Researcher: The target is a Sel1 repeat family protein from Tahibacter, possibly a single domain of it: MLEETLFNAADAAYDAADYATAFRLFTQCAELGESAAMSRLALMCDLGHGVPIDIEAAVAWDLKAIEAGCTSSMFNLAVTFRRCGQIRSSRLWFERALDAGHGEAAIELAKLYSVSDREADTAIAYLRRALEFDDLIDDDRAEAQELLARDPRDW

The starting design is a 74-residue minibinder: MKEIEIYVVDDKLYVVTDDSIRKYSESEVELSIDSSLTVDYDPDKKTITLKFADGEKVTESTTKFTRIVVKVEE

This is the structural model for those sequences.
Amino acid sequence: MLEETLFNAADAAYDAADYATAFRLFTQCAELGESAAMSRLALMCDLGHGVPIDIEAAVAWDLKAIEAGCTSSMFNLAVTFRRCGQIRSSRLWFERALDAGHGEAAIELAKLYSVSDREADTAIAYLRRALEFDDLIDDDRAEAQELLARDPRDW
Amino acid sequence: MKEIEIYVVDDKLYVVTDDSIRKYSESEVELSIDSSLTVDYDPDKKTITLKFADGEKVTESTTKFTRIVVKVEE
Repeated sequence: MLEETLFNAADAAYDAADYATAFRLFTQCAELGESAAMSRLALMCDLGHGVPIDIEAAVAWDLKAIEAGCTSSMFNLAVTFRRCGQIRSSRLWFERALDAGHGEAAIELAKLYSVSDREADTAIAYLRRALEFDDLIDDDRAEAQELLARDPRDW
Repeated sequence: MKEIEIYVVDDKLYVVTDDSIRKYSESEVELSIDSSLTVDYDPDKKTITLKFADGEKVTESTTKFTRIVVKVEE
């Protein structure tokens, strides 16, 4: 009850771009053990919303969120590492997200493997795996189908 | 070659491989990955010890955040 009200207030502050309030309130939620708030704090640290950009803090919050059951933070970790140029770590975490049932991670893995001619078959295989997920949202499904119609080198 | 990622965050050890995420409790300070690598974290000394078949390496950690990437031959 209190945790839900506090989380909703933090979300409202974030949507209004009141990042200082959002960060403070999400911190309170995370201290109460709410894994979704930990994931939001990781995003804010990664993007510099309400605090300076701090990649180490972003990774730390995502790991805590994963421990508390928020597996979408695996995907977020992979995106963070890709942006930082840590491509092997990015692949590792997209694979963990895919194993946890996040079919959209297979699309991102396909893109990472498509940069090498020797890995084009692997990239195509990941797109086909993404399409096996019944709960893949329409935009992601359309993207996977569009990429499969093209040469991986042109992605 | 296999990559293993080791994190220490708030005195908790996480070991991430290509097929698992392993976390040890605060009362457990050692994790064997396979026959070629053991990871030991000493929260009092703030040290991470990597024990290989042919030797060991010790790395200092911080209480807040430490990340190590280890390459292991398959």

Where do they meet?

Modeller: The binder lays its strands against the target's helices. The target offers a hydrophobic patch, including Val59, Leu63, Phe81, Leu92 and Trp93, bordered by polar residues such as Glu67, Arg88, Ser89 and Arg96. All structures and binding outcomes here are computed predictions, not laboratory measurements. Each variant is compared with the parent sequence, meaning the best design so far, and every edit is to the binder.

Researcher: Binder Lys23 lies against target Glu67 and forms a salt bridge with it. With arginine in place of Lys23, would binding suffer?

Modeller: No, it is predicted to hold steady, so the parent stays. Arginine still touches Glu67 but without the bridge, which suggests that this ion pair contributes little.

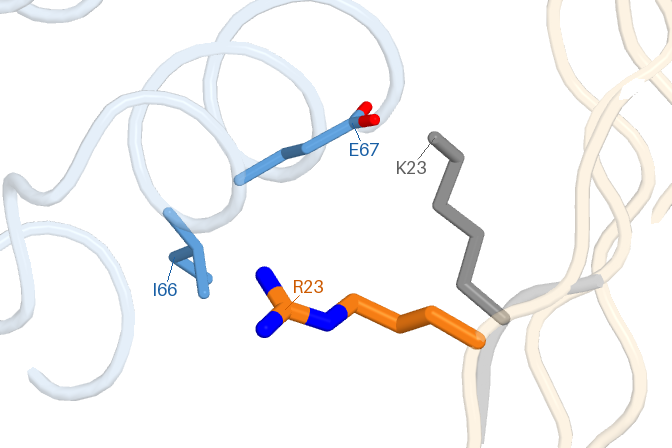
Arginine in place of Lys23 near target Ile66 and Glu67, with the old side chain gray, the new one orange and target residues blue. Throughout, dashed lines are the polar contacts of just the one model drawn; the text follows the consensus of the predictions, so the two can differ.

Researcher: Take arginine in place of Lys12, glutamate in place of Ser20 and tyrosine in place of Arg67. Lys12 pairs with target Glu67, Ser20 grazes target Arg96, and Arg67 rests on target Phe81 while hydrogen bonding to Ser89. Is this variant worse than the parent?

Modeller: Yes, it is predicted to be worse, with no reliable placement on the target. A rigid ring may be unable to reproduce arginine's bond to Ser89, but any of the three edits could be responsible.

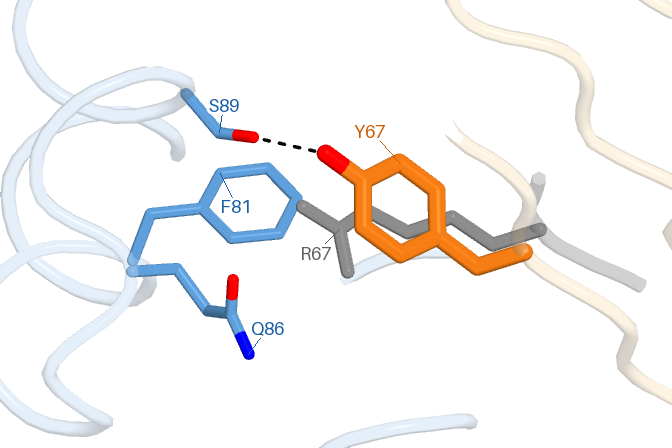
Tyrosine in place of Arg67, with target Phe81, Gln86 and Ser89.

Researcher: Now phenylalanine in place of Tyr14, asparagine in place of Asp19 and methionine in place of Ile21. On the target, Tyr14 touches Leu63 and hydrogen bonds to Glu67, Asp19 brushes Arg96, and Ile21 sits against Trp93 and Arg96. True or false: these edits boost affinity.

Modeller: False; predicted affinity stays level, and the parent is kept. Phe14 touches target Glu67 but lacks the bonding hydroxyl, Asn19 still brushes Arg96, and Met21 shifts to Ile66 and Glu67. Some other contacts go, including binder Lys12's salt bridge, so the hydrogen bond and salt bridge to Glu67 seem dispensable here.

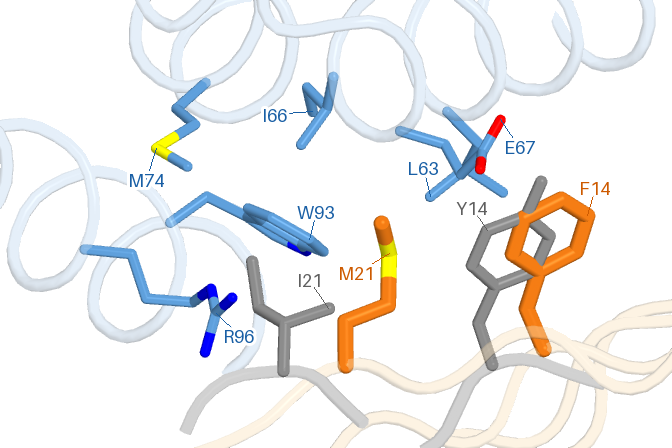
Methionine in place of Ile21 and phenylalanine in place of Tyr14, with target Leu63, Glu67, Trp93 and Arg96.

Researcher: Binder Asp10, in a loop, forms a salt bridge with target Lys64. Would you expect alanine in place of Asp10 to help?

Modeller: No, it should hinder engagement, and the prediction finds no convincing complex. Alanine cannot pair with lysine, though aspartate also often stabilizes tight turns, so the cost may lie in the loop's shape.

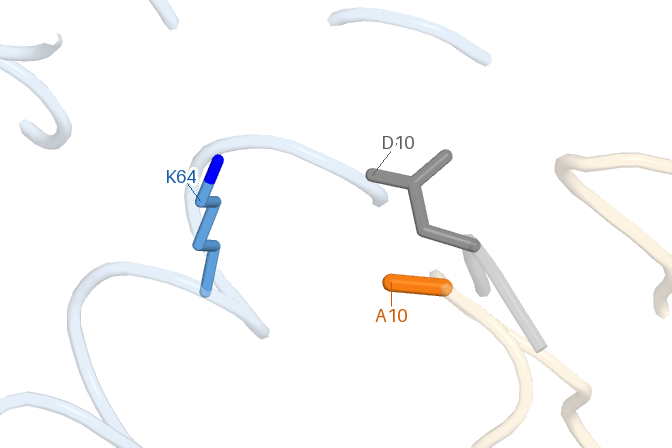
Alanine in place of Asp10, with target Lys64.

Researcher: Binder Thr17, on the second strand, makes a backbone hydrogen bond to target Arg96. With valine in place of Thr17, would binding suffer?

Modeller: Yes, predicted binding suffers, and the binder's position becomes uncertain. A backbone bond doesn't explain that, since valine could make it too. Perhaps the threonine hydroxyl steadies the adjoining loop.

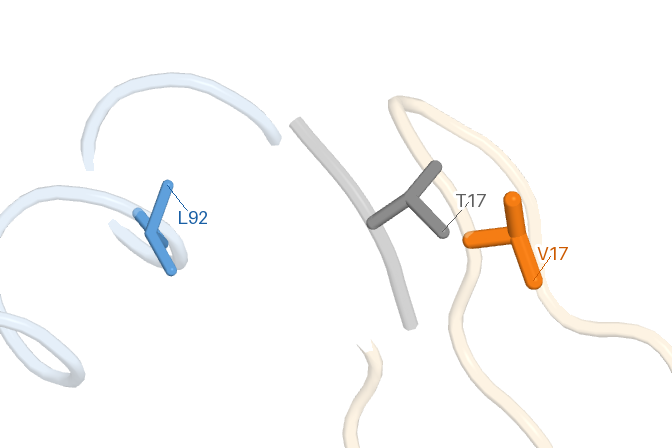
Valine in place of Thr17, with target Leu92.

Researcher: Consider phenylalanine in place of Tyr7, lysine in place of Val9 and arginine in place of Lys23. Tyr7 covers target Val59, Leu63 and Trp93, hydrogen bonding to the last. Val9 touches target Ala60, and Lys23 pairs with target Glu67. Is this variant worse?

Modeller: Yes, far worse in the prediction, with no dependable binding arrangement. Arg23 is tolerated alone, so suspicion falls on the other two. Lysine at 9 would push a charge against a nonpolar surface, although its effect isn't isolated.

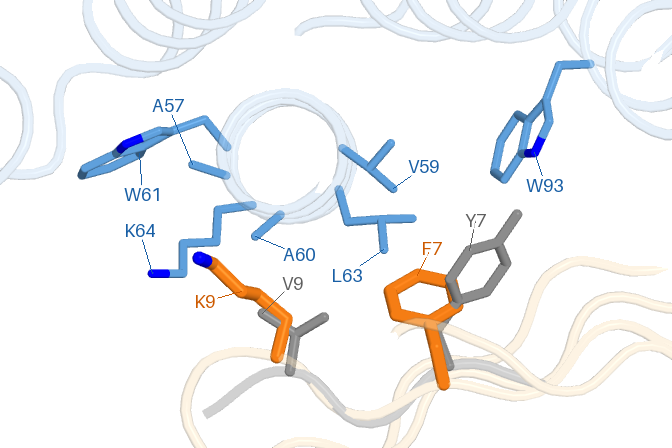
Phenylalanine in place of Tyr7 and lysine in place of Val9, laid onto the parent's pose near target Val59, Ala60, Leu63 and Trp93.

Researcher: Binder Ile21 sits against target Trp93 and Arg96. True or false: glutamine in place of Ile21 raises affinity.

Modeller: False; predicted affinity goes down, and no clear pose emerges. A polar amide is probably a poor cover for the tryptophan ring, whereas the tolerated methionine keeps the position hydrophobic.

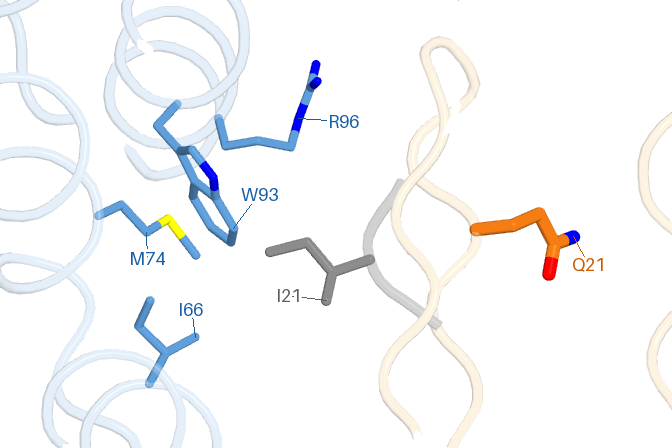
Glutamine in place of Ile21, laid onto the parent's pose near target Ile66, Met74, Trp93 and Arg96.

Researcher: Binder Lys71, on the last strand, lies close to target Arg88, and both are positive. Would you expect glutamate in place of Lys71 to help?

Modeller: Yes, the predicted gain is large, and this becomes the parent sequence. Glu71 lies against Arg88 and forms a salt bridge. Replacing repulsion with attraction is the likely reason.

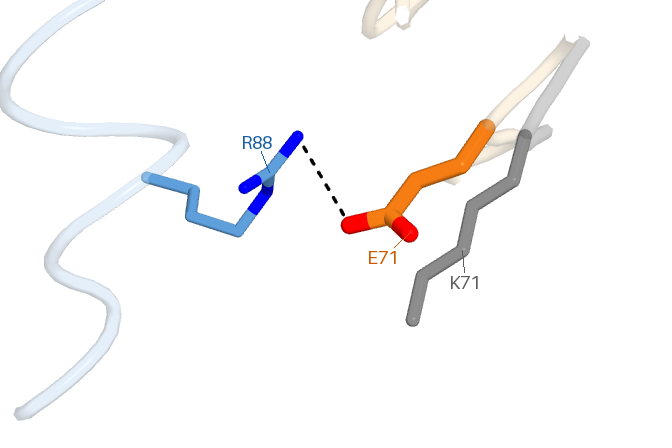
Glutamate in place of Lys71, with target Arg88.

Researcher: Next come alanine in place of Ile21, glutamate in place of Thr47 and valine in place of Thr66. Ile21 touches target Trp93 and Arg96, while neither threonine makes a lasting contact. Would binding suffer?

Modeller: Yes, heavily, according to a prediction that cannot place the binder with confidence. Alanine may be too small to cover Trp93, though the other edits could disturb the binder's own fold.

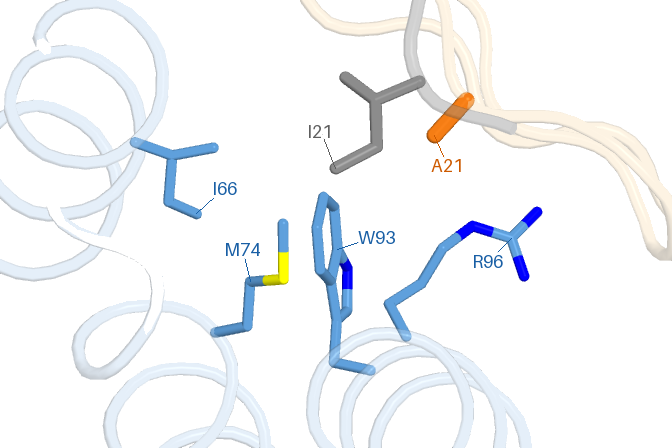
Alanine in place of Ile21, with target Ile66, Met74, Trp93 and Arg96.

Researcher: What about lysine in place of Tyr7, phenylalanine in place of Tyr14 and aspartate in place of Glu71? On the target, Tyr7 meets Val59, Leu63 and Trp93, Tyr14 meets Leu63 and Glu67, and Glu71 pairs with Arg88. Is that worse than the parent?

Modeller: Yes, it is predicted to be far worse, without a trustworthy pose. Phe14 appears in a tolerated variant and Asp71 keeps its charge, so burying lysine in the hydrophobic patch is the leading suspect, though unproven.

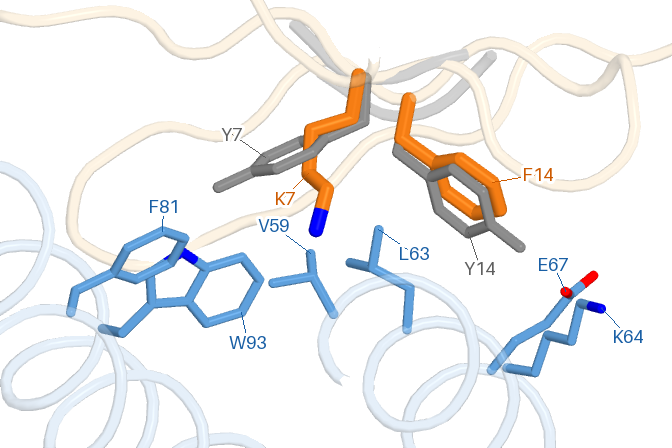
Lysine in place of Tyr7 and phenylalanine in place of Tyr14, laid onto the parent's pose near target Val59, Leu63, Glu67 and Trp93.

Researcher: Take leucine in place of Tyr7, valine in place of Lys23 and glutamine in place of Arg67. Tyr7 covers that patch and bonds to target Trp93, Lys23 touches target Glu67, and Arg67 meets target Phe81 and Ser89. True or false: affinity rises.

Modeller: True, predicted affinity goes up, and all three edits enter the parent. Leu7 only grazes target Leu63 and Trp93, Val23 hardly reaches Glu67, and Gln67 keeps both the Phe81 contact and the hydrogen bond to Ser89.

The neighbors adjust. Binder Glu5 gains a hydrogen bond to Trp93 but leaves Leu92, Val9 reaches Leu63, Glu3 switches its salt bridge from Arg88 to Arg91, and Asp10 loses its bridge to Lys64. Smaller side chains may let the sheet settle better, but no single edit can take the credit.

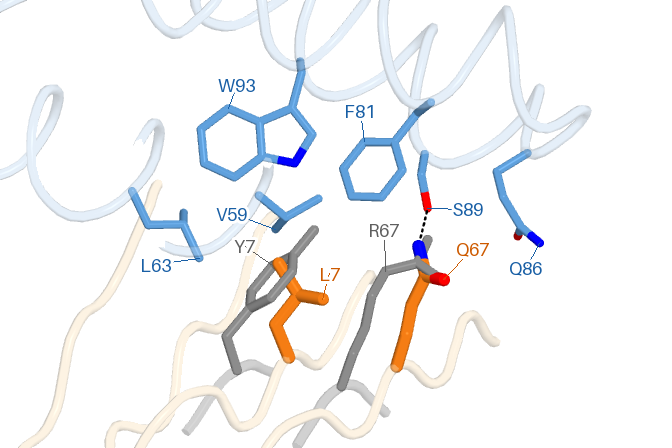
Leucine in place of Tyr7 and glutamine in place of Arg67, with target Leu63, Phe81, Ser89 and Trp93.

Researcher: Binder Gln67 now touches target Phe81 and bonds to Ser89. Would you expect phenylalanine in place of Gln67 to help?

Modeller: No, it is predicted to hinder engagement badly. The ring still touches Phe81 but cannot bond to Ser89, and binder Asp18 loses its backbone bond to target Arg96. New salt bridges from binder Glu3 and Glu71 to Arg88 don't compensate. The position seems to need a flexible polar group.

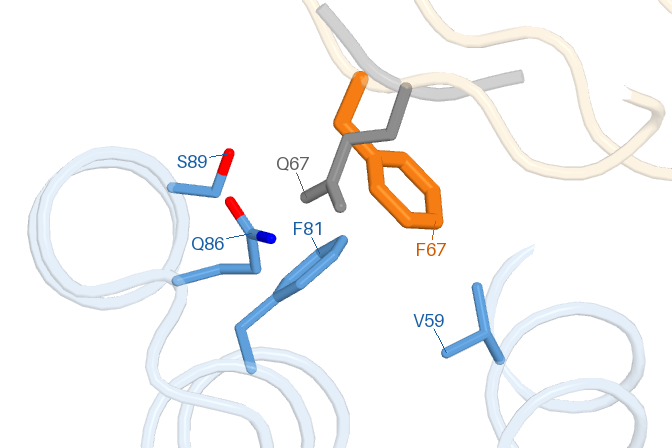
Phenylalanine in place of Gln67, with target Phe81, Gln86 and Ser89.

Researcher: Consider serine in place of Thr17, glutamate in place of Ser27 and threonine in place of Glu71. Thr17 has its backbone bond to target Arg96, Ser27 has no lasting contact, and Glu71 by now only skims target Arg88. Would binding suffer?

Modeller: No, it holds steady in the prediction, and the parent stays. Ser17 keeps the backbone bond, Glu27 stays clear of the target, and Thr71 hydrogen bonds to Arg88. Avoiding a positive charge at 71 may matter more than supplying a negative one.

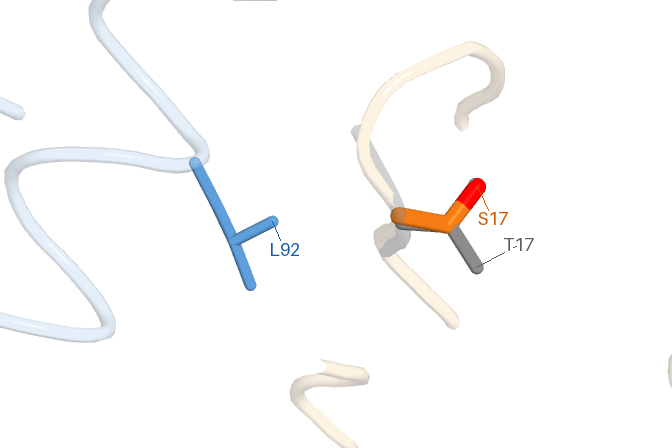
Serine in place of Thr17, with target Leu92.

Researcher: Now phenylalanine in place of Glu3, leucine in place of Val9 and lysine in place of Phe65. On the target, Glu3 touches Arg88 and Leu92 and pairs with Arg91, Val9 meets Ala60 and Leu63, and Phe65 rests on Glu56 and Val59. Is this variant worse?

Modeller: Yes, far worse by prediction, with no settled pose. It removes a salt bridge, enlarges a possibly snug residue and takes a ring off Val59. Any of these could be the cause.

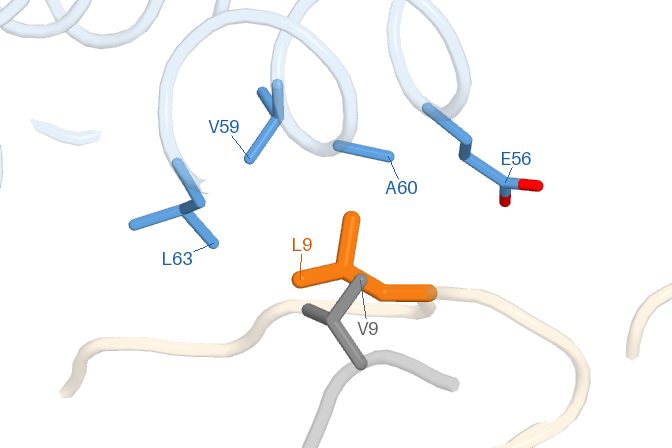
Leucine in place of Val9, with target Glu56, Val59, Ala60 and Leu63.

Researcher: The binder's own Glu56, on the seventh strand, has no persistent target contact. True or false: serine in place of Glu56 boosts affinity.

Modeller: False; computed affinity stays level, so the parent is unchanged. Serine makes no persistent contact either, which probably explains it.

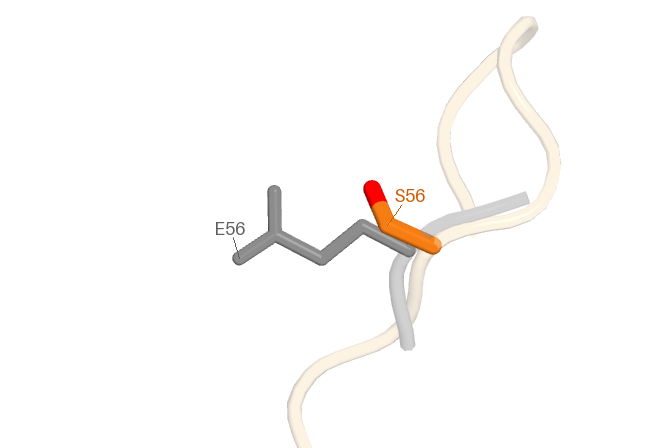
Serine in place of binder Glu56, with no target residue close enough to draw.

Researcher: Binder Val16 lies against target Trp93 and Arg96. Would you expect threonine in place of Val16 to help?

Modeller: No, predicted engagement seems unaffected, and valine stays. Threonine keeps both contacts, presumably because it has the same branched shape. Elsewhere, binder Leu7 reaches target Phe81 and Gln67 reaches Gln86, while Glu5 no longer presses against Ser89.

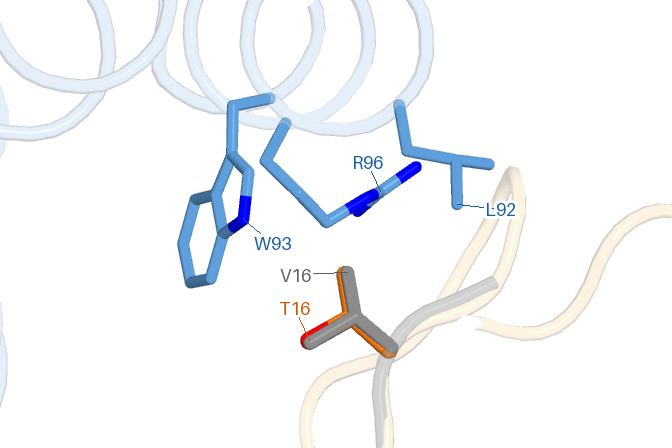
Threonine in place of Val16, with target Leu92, Trp93 and Arg96.

Researcher: Take serine in place of Thr17, glycine in place of Ser20 and leucine in place of Ile21. Thr17 bonds to target Arg96 through the backbone, Ser20 brushes it, and Ile21 touches both it and Trp93. Would binding suffer?

Modeller: No, predicted binding improves, and all three edits carry forward. Ser17 keeps the backbone bond, Gly20 still brushes Arg96, and Leu21 rests on Trp93. Binder Asp18 gains a salt bridge to target Arg91, despite also nearing the like-charged Glu95, and binder Gln67 adds a hydrogen bond to Gln86. Glycine may let the loop adjust, but the edits aren't separated.

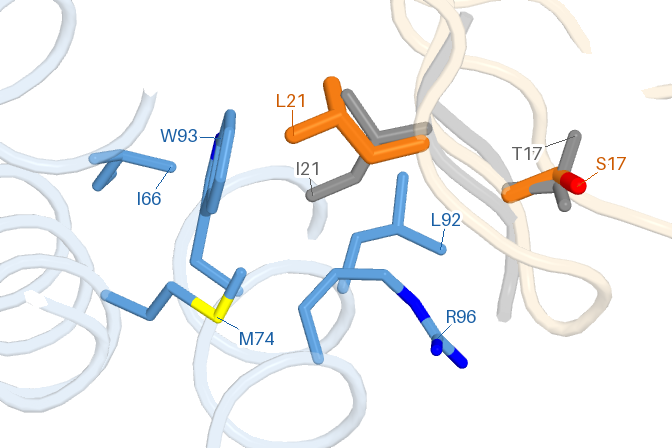
Leucine in place of Ile21 and serine in place of Thr17, with target Leu92, Trp93 and Arg96.

Researcher: What about tyrosine in place of Glu3, valine in place of Glu5 and lysine in place of Phe65? On the target, Glu3 meets Arg88, Arg91 and Leu92, Glu5 hydrogen bonds to Ser89 and Trp93, and Phe65 covers Glu56 and Val59. Is that worse than the parent?

Modeller: Yes, the prediction is far worse and leaves the pose unresolved. Losing both acids plausibly strips the first strand of its polar anchors. Lys65 also appears in an earlier, much poorer variant, but never alone.

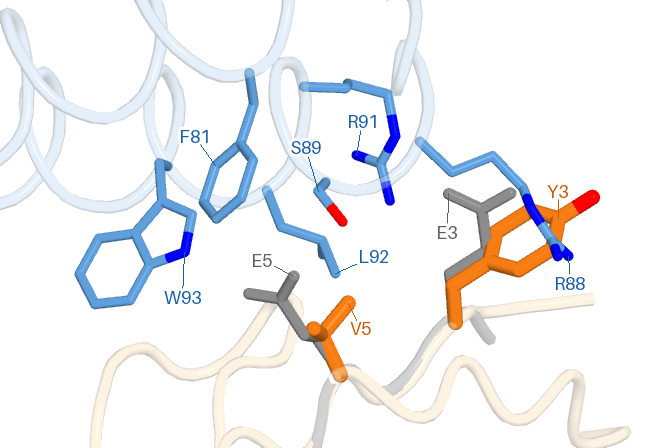
Valine in place of Glu5 and tyrosine in place of Glu3, laid onto the parent's pose near target Arg88, Ser89, Arg91 and Trp93.

Researcher: Binder Gln67 touches target Phe81 and hydrogen bonds to Gln86 and Ser89. True or false: leucine in place of Gln67 boosts affinity.

Modeller: False; predicted affinity drops sharply. Leucine touches Phe81 and Gln86 but makes neither hydrogen bond, and the binder's other contacts reshuffle. Since leucine is close to glutamine in size, lost polarity is the likely reason, as with phenylalanine.

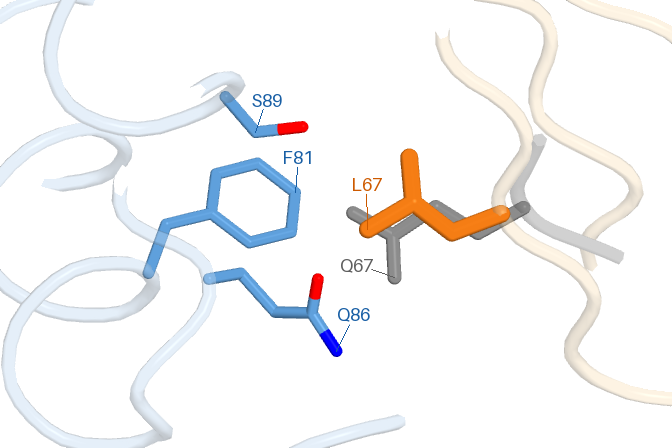
Leucine in place of Gln67, with target Phe81, Gln86 and Ser89.

Researcher: Which design comes out best overall?

Modeller: The one carrying Leu7, Ser17, Gly20, Leu21, Val23, Gln67 and Glu71. It is predicted to bind far better than the start, with a confidently modelled interface: MKEIEILVVDDKLYVVSDDGLRVYSESEVELSIDSSLTVDYDPDKKTITLKFADGEKVTESTTKFTQIVVEVEE

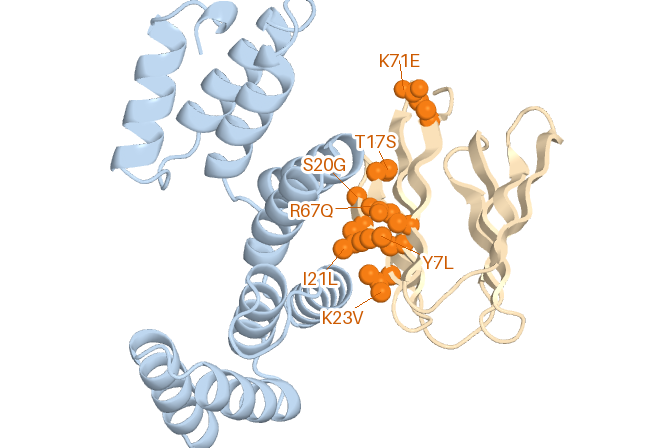
The final complex, with the target pale blue, the binder pale orange and side chains that differ from the start as orange spheres.

Researcher: What does this target want from a binder?

Modeller: The predictions favor a hydrophobic center with well-matched polar partners around it. Binder Val9 and Phe65 cover the stretch around target Val59, Ala60 and Leu63, while Val16 and Leu21 cover Trp93. Position 21 seems to need a sizeable nonpolar side chain, whereas 16 accepts threonine. At 67 they favor glutamine, which touches target Phe81 while bonding to Gln86 and Ser89.

The favored design also keeps acids at 3 and 18 facing target Arg91, Glu5 bonding to Ser89 and Trp93, and backbone bonds from 17 and 18 to Arg96. Binder Lys12 and Tyr14 meet target Glu67, but their polar bonds look less critical. The predictions prefer serine or threonine at 17, aspartate over alanine at 10, and glutamate or threonine at 71.

They argue against a positive charge facing target Arg88, a hydrophobic residue at 67 and glutamine at 21. Less certainly, because those edits come in groups, they discourage lysine at 7, 9 or 65, where it would meet the target's hydrophobic surface.